Side-chain substitutions in a minibinder against a bacterial short-chain dehydrogenase

The target was a bacterial short-chain dehydrogenase: MKRLQLHNQWVLLTGASAGLGQEMARQLAFEHKANLIIVARRAEKLELLKAMLEKEAGVQVRVIAADLSIPADVERVLDQSLAGGQLYGAILNAGLTFFGRHTDLPWDHFNAMLQTNVVSVLRMTSRLVQHFESSGKEGGVMVVSSMAALYPVPYQAAYSATKAFLLSFANALSHELQNKQFSITAYTPAGIATEMTEGEAFHGLKSWLMPVQQAAKEGLQAFITRKHSYIPGVLNRLGSKFMHLLPKRFVAGQMGKIYYKALLQSEAAAKKP

The starting minibinder was: MKEIKVFVNLFLLKAFGGEEIIQAYLDSDDEDDDESDRITRRLLREHGGNPRDAFIAVLRLLRRR

Co-folded model of the target and the binder:
Amino acid sequence: MKRLQLHNQWVLLTGASAGLGQEMARQLAFEHKANLIIVARRAEKLELLKAMLEKEAGVQVRVIAADLSIPADVERVLDQSLAGGQLYGAILNAGLTFFGRHTDLPWDHFNAMLQTNVVSVLRMTSRLVQHFESSGKEGGVMVVSSMAALYPVPYQAAYSATKAFLLSFANALSHELQNKQFSITAYTPAGIATEMTEGEAFHGLKSWLMPVQQAAKEGLQAFITRKHSYIPGVLNRLGSKFMHLLPKRFVAGQMGKIYYKALLQSEAAAKKP
Amino acid sequence: MKEIKVFVNLFLLKAFGGEEIIQAYLDSDDEDDDESDRITRRLLREHGGNPRDAFIAVLRLLRRR
Repeated sequence: MKRLQLHNQWVLLTGASAGLGQEMARQLAFEHKANLIIVARRAEKLELLKAMLEKEAGVQVRVIAADLSIPADVERVLDQSLAGGQLYGAILNAGLTFFGRHTDLPWDHFNAMLQTNVVSVLRMTSRLVQHFESSGKEGGVMVVSSMAALYPVPYQAAYSATKAFLLSFANALSHELQNKQFSITAYTPAGIATEMTEGEAFHGLKSWLMPVQQAAKEGLQAFITRKHSYIPGVLNRLGSKFMHLLPKRFVAGQMGKIYYKALLQSEAAAKKP
Repeated sequence: MKEIKVFVNLFLLKAFGGEEIIQAYLDSDDEDDDESDRITRRLLREHGGNPRDAFIAVLRLLRRR
């Protein structure tokens, strides 16, 4: 199957203001010379990113400030992105997370997580599929899930469930496509090293986590080569296959033990006078 | 059995751990820890954030069984 041809093409990218999304925006612009529609809640961060990419990579960038937990904002992003018929691809990366006891998750935060992680992605993917299937145009969509989708994750029960929803949805939908020049990729990143706070501690631990540049590079290559599903990192892929041989109950139990140690520290800090 | 738990712990810390999660695991002195937690922490400290070497070390432990 023909690779995605991103040069001079318009790519929608949600969650673009920080982390993996910001690095993907950078690589799309510098390495692939794609034009970008970047989406996040805060216009200020997006305008700074736009200015840098336009000046230094020479691509065109459009900013859409939107809260994807709000259905009207999701429709507005789609309407503006599809206007003019030039949209080539989309990377649906925006998401909310929560770490802690489920009973400590306020309903309004849980609802925002459901709307952002699930409903917005469902709606965007559905409208994009309708557009590409009806037009026959070349393109692609990447849905950013998480390795948390693969197992029940204690203290991230809601988050892992939303990512499991996305993974199942994207994989199933990719097999429904009739347009052979349009693809859906489910991208399943692991723990990513981001800019660390000031401090020394992590002499070895920064190398333990995947650098954000590598996560973005591997994600974009999976998207460009039209992979159906992709886990970045050889050790992550091989280890995931081994973990699949183990009962999910056992894996969840071990994860819970590990996360519980961080939970106790978080709870102790919250109770400081 | 403990070697399988060590492998699982290392993988979960690599794939699901963030800096905060890994540091909390390393800093904990939980009396509920078993030998697999002690070995996991030792391998994390000894191999200096080179996950390949840590996994090789646990595979060597498995082969002794």

Every structure and outcome described here was predicted by computation, and none was measured.

Round 1 put phenylalanine in place of the binder's Val8 and leucine in place of its Arg41. The variant was predicted to bind far less tightly than the starting design, which remained the incumbent. Val8, in helix 1, had rested against target Met243 and Gln254. A ring may have crowded that site, but the variant could not be placed reliably, leaving the cause uncertain.

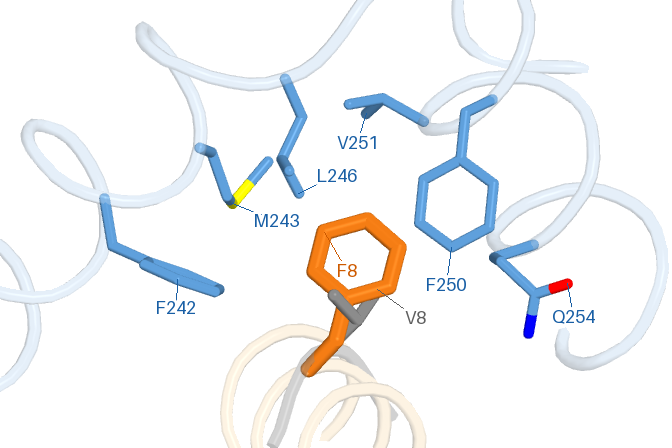
Phenylalanine (orange) in place of Val8 (gray), with target Met243, Phe250 and Gln254 in blue. Here and below, any dashes link polar atoms that lie close in one sampled model; only those that persist from model to model count as bonds in the text.

Round 2, with phenylalanine in place of Ala15 and tyrosine in place of Gly49, brought a predicted loss in complex formation. Phe15, in helix 1, kept the backbone hydrogen bond to target Gly191 and reached target Asn236, which the binder's Phe11 no longer touched. Loop residue Tyr49 added contacts around target Leu205. The rings at 11 and 15 may have competed for space.

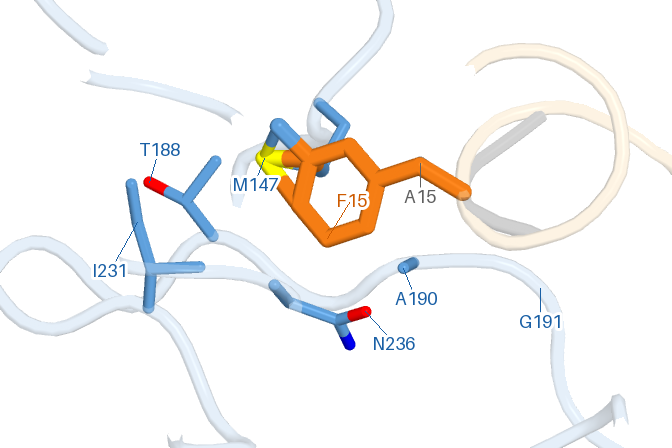
Phenylalanine in place of Ala15, with target Met147, Gly191 and Asn236.

In round 3, threonine in place of Ile22 left predicted engagement of the target about the same, and the incumbent stayed. This helix 2 position exchanged target Leu209 for Trp208, suggesting that the original hydrophobic contact was replaceable.

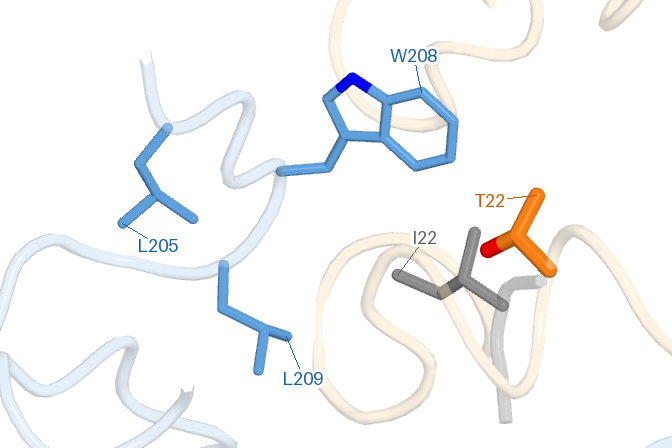
Threonine in place of Ile22, with target Trp208 and Leu209.

The round 4 variant, with methionine in place of Phe16, was predicted to bind about as tightly as the incumbent and was not kept. In helix 1, methionine lost target Met147 but still met Ala148, Tyr151 and Met255, so a flexible hydrophobic chain apparently could stand in for the ring.

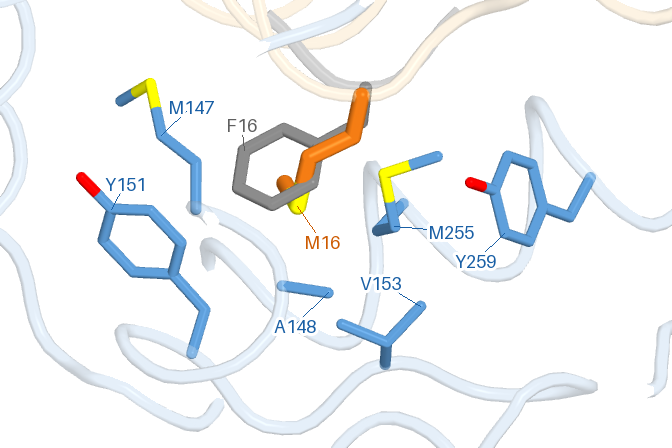
Methionine in place of Phe16, with target Ala148, Tyr151 and Met255.

Round 5, with histidine in place of Asp34 and alanine in place of Gly48, made no clear difference to predicted complex formation. His34 gave up a salt bridge to target Lys257, while Ala48 gained backbone hydrogen bonds to target Ser207 and Trp208. These loop changes may have offset each other, and neither was retained.

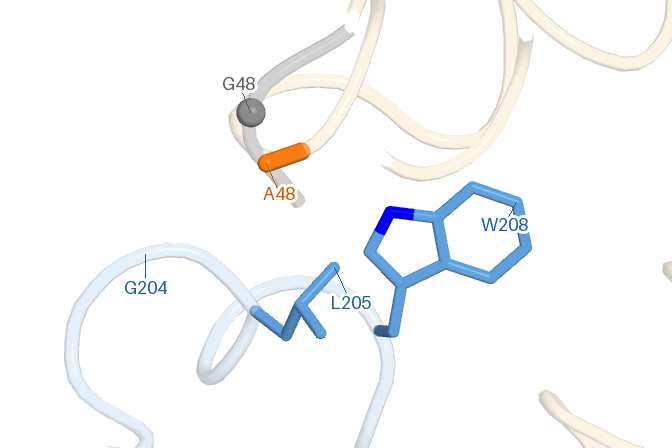
Alanine in place of Gly48, with target Leu205 and Trp208.

In round 6, tyrosine in place of Phe11 and glutamate in place of Gln23 left predicted engagement essentially unchanged, and both were set aside. The helix 1 ring still lay against target Met147, Gly239 and Met243, and tyrosine added hydrogen bonds to the target backbone at Asn236 and Ser240. In helix 2, Glu23 lost touch with target Phe202.

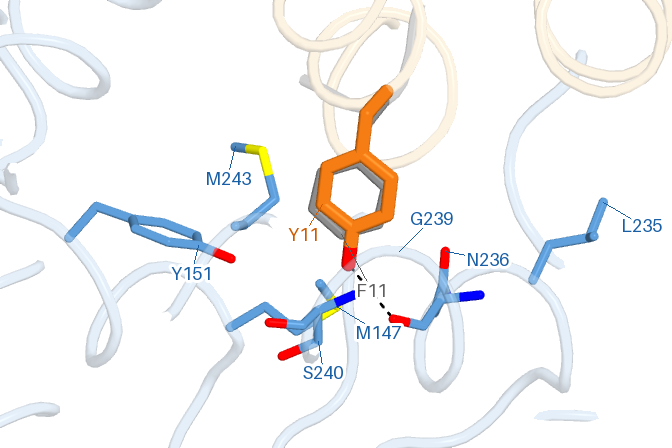
Tyrosine in place of Phe11, with target Met147, Asn236 and Ser240.

The round 7 variant, with asparagine in place of Phe11, was predicted to bind less tightly than the incumbent. Asparagine kept target Gly239 and Met243 but lost Met147, Asn236 and Ser240, and the binder shifted. Since tyrosine had been tolerated, the site probably needed a large ring to fill the space between the methionines.

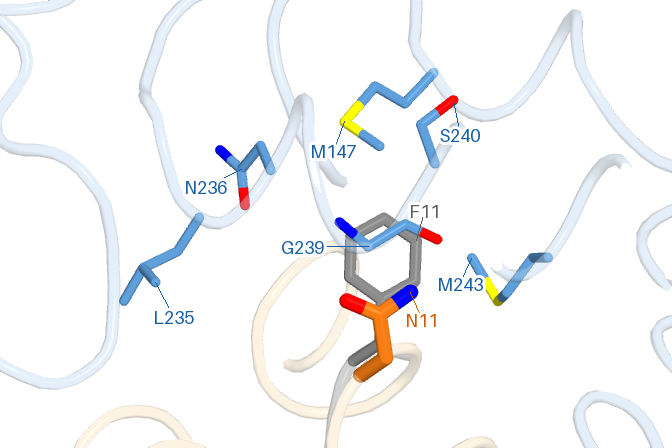
Asparagine in place of Phe11, with target Met147, Gly239 and Met243.

Round 8 put lysine in place of Leu13 and phenylalanine in place of Tyr25, and the predicted consequence for complex formation was a loss. The original residues, from helices 1 and 2, had both leaned on target Ile258. Lys13 only grazed it, Phe25 made no lasting contact, and the binder moved. Uncovering that hydrophobic side chain was a plausible cost.

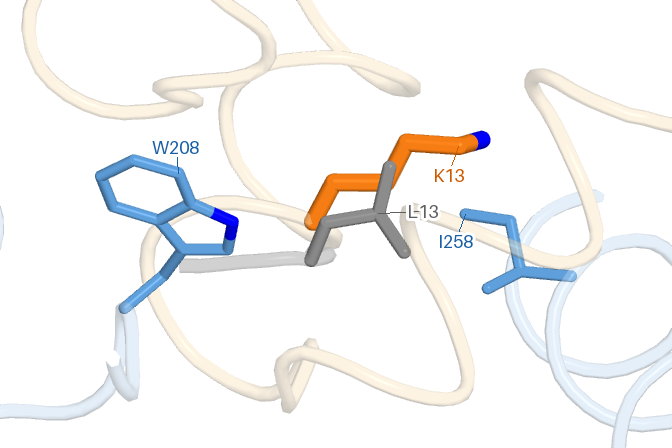
Lysine in place of Leu13, with target Trp208 and Ile258.

In round 9, the predicted outcome of methionine in place of Phe7 was no real change in engagement, so the incumbent stood. This helix 1 position lost its contact with target Phe242, which suggested that the aromatic pairing was dispensable.

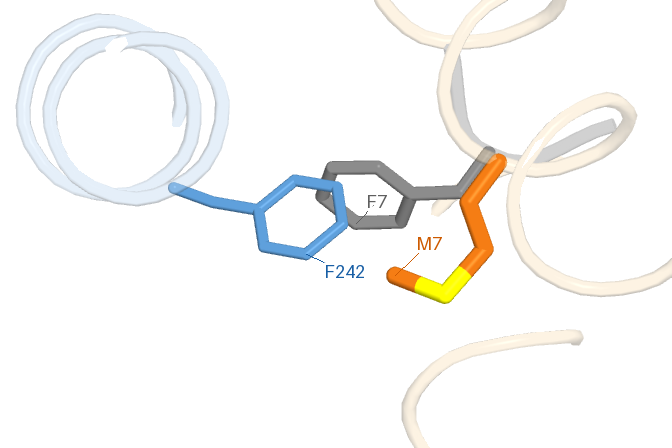
Methionine in place of Phe7, with target Phe242.

The round 10 variant, with glutamine in place of Phe11 and arginine in place of Leu59, was predicted to bind far less tightly, and no dependable model of the complex emerged. Another amide at position 11 echoed round 7. However, Leu59 in helix 4 had made no lasting target contact, and a charge there might have disturbed the binder's own fold.

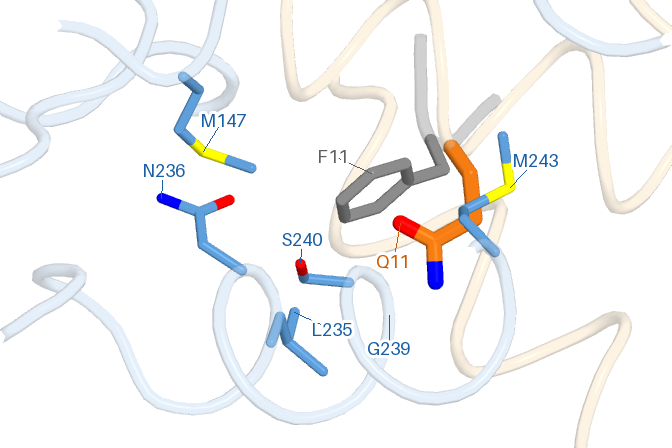
Glutamine in place of Phe11, laid onto the earlier design's pose, with target Met147, Asn236 and Met243.

Round 11, with proline in place of Glu19 and valine in place of Ser28, brought a predicted gain in complex formation and supplied a new incumbent. Pro19, in helix 2, kept target Phe202 and exchanged Met196 for Lys206. Loop residue Val28 added a backbone hydrogen bond to target Lys261 and reached Gln265. Proline may have steadied the start of its helix and valine improved the packing, but their effects were not separated.

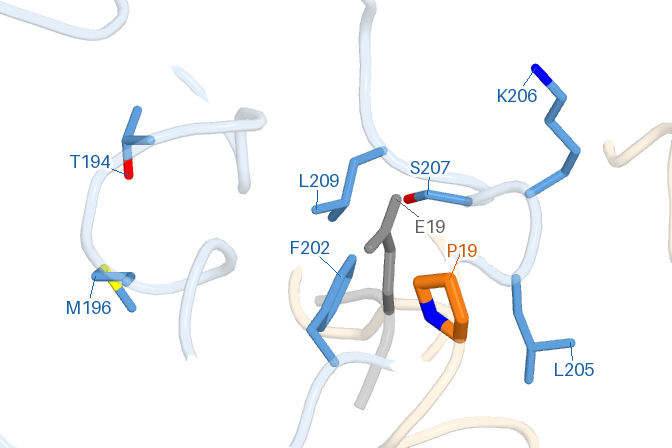
Proline in place of Glu19, with target Met196, Phe202 and Lys206.

In round 12, tyrosine in place of Phe7 improved predicted engagement and was carried forward. The ring met target Phe242 as before, while target Trp208 traded the binder's Leu10 and Lys14 for its Gly49 and Asn50. These contacts did not clearly explain the gain. Because methionine had been neutral here, the added hydroxyl seemed a likelier cause than the ring alone.

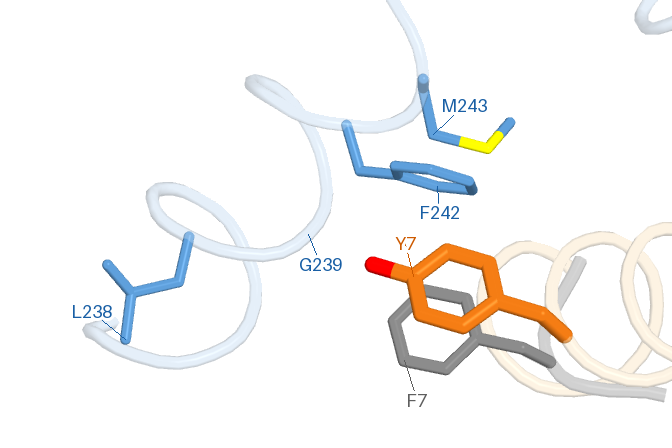
Tyrosine in place of Phe7, with target Gly239, Phe242 and Met243.

The round 13 variant, with threonine in place of both Asp30 and Asp37, was predicted to bind more tightly and became the incumbent. Loop residue Thr30 stayed against target Tyr260 and gained a hydrogen bond to Lys261. Thr37, in helix 3, surrendered a salt bridge to target Lys257. The new bond, or reduced repulsion within this acidic stretch of the binder, may have outweighed that loss.

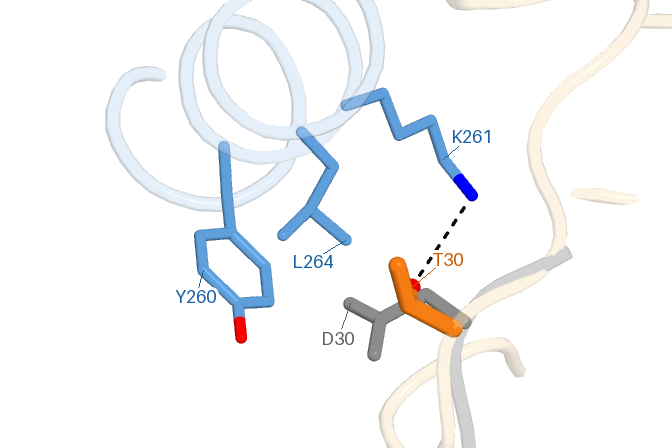
Threonine in place of Asp30, with target Tyr260 and Lys261.

Round 14 put isoleucine in place of Val8 and valine in place of Gly18, with a large predicted loss in complex formation. Ile8 reached further, to target Leu246 and Phe250, while loop position 18 still only brushed target Leu209, so the contacts offered little explanation. Isoleucine may have been too bulky, or valine may have strained a turn suited to glycine.

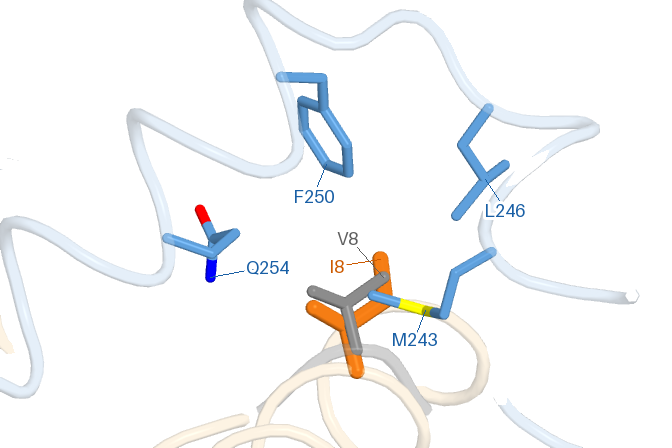
Isoleucine in place of Val8, with target Met243, Leu246 and Phe250.

In round 15, the predicted outcome of leucine in place of Ala15 and glutamine in place of Ala24 was a large loss of engagement. Leu15 lost the backbone hydrogen bond to target Gly191 and took over target Met147 from the binder's Phe11. Gln24, in helix 2, lost target Lys261. As in round 2, crowding at position 15 was plausible but not isolated.

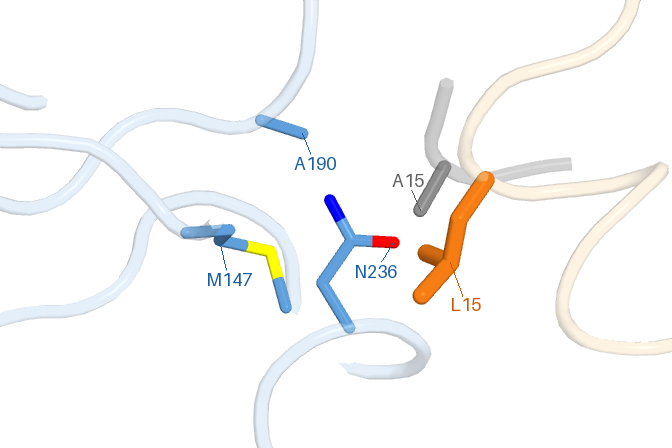
Leucine in place of Ala15, with target Met147, Ala190 and Asn236.

The round 16 variant, with tryptophan in place of Ile4 and tyrosine in place of Asn50, was predicted to bind far less tightly than the incumbent. Trp4, in helix 1, kept target Phe250 but lost Leu246, and loop residue Tyr50 scarcely reached target Trp208, against which asparagine had rested. Both larger side chains apparently fitted less well.

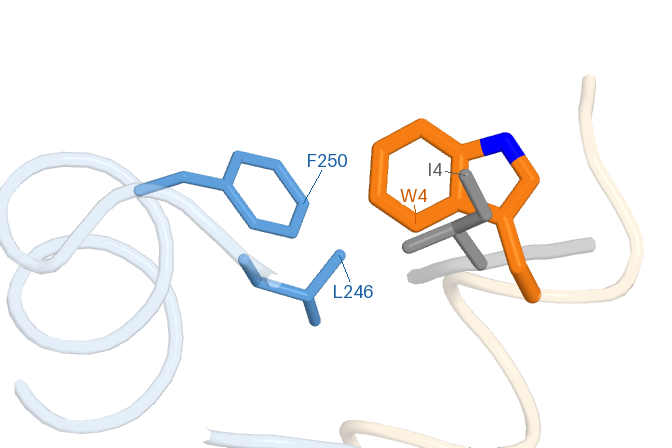
Tryptophan in place of Ile4, with target Leu246 and Phe250.

The best design was therefore the round 13 incumbent, carrying Tyr7, Pro19, Val28, Thr30 and Thr37. Its interface was modelled with confidence, and it was predicted to bind far better than the starting design. Its sequence was: MKEIKVYVNLFLLKAFGGPEIIQAYLDVDTEDDDESTRITRRLLREHGGNPRDAFIAVLRLLRRR

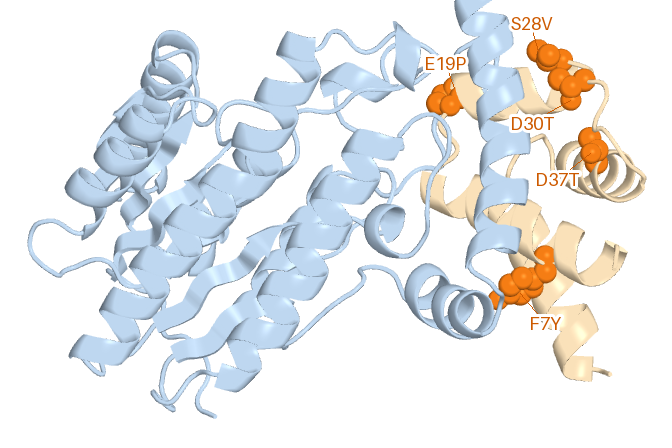
The final complex, with the target pale blue, the binder pale orange and the side chains that differ from the start as orange spheres.

Overall, the predictions favored a hydrophobic face on helix 1, with Phe11, Leu12, Leu13 and Phe16 covering target Met147, Met243, Met255 and Ile258. Position 11 preferred an aromatic ring, whereas position 16 also accepted methionine. Position 7 did best with tyrosine, which in the final model hydrogen-bonded to the backbone of target Gly239. Beyond helix 1, the predictions favored Pro19 together with Val28, and Thr30 together with Thr37, leaving a loop that held target Lys257 and Lys261 through hydrogen bonds and the salt bridges of binder Asp33 and Asp34.

The predictions disfavored a polar amide at position 11. On the weaker evidence of paired substitutions, they also argued against enlarging the binder's Ile4, Val8, Ala15, Gly18 or Asn50, and against disturbing Leu13 and Tyr25 where they covered target Ile258.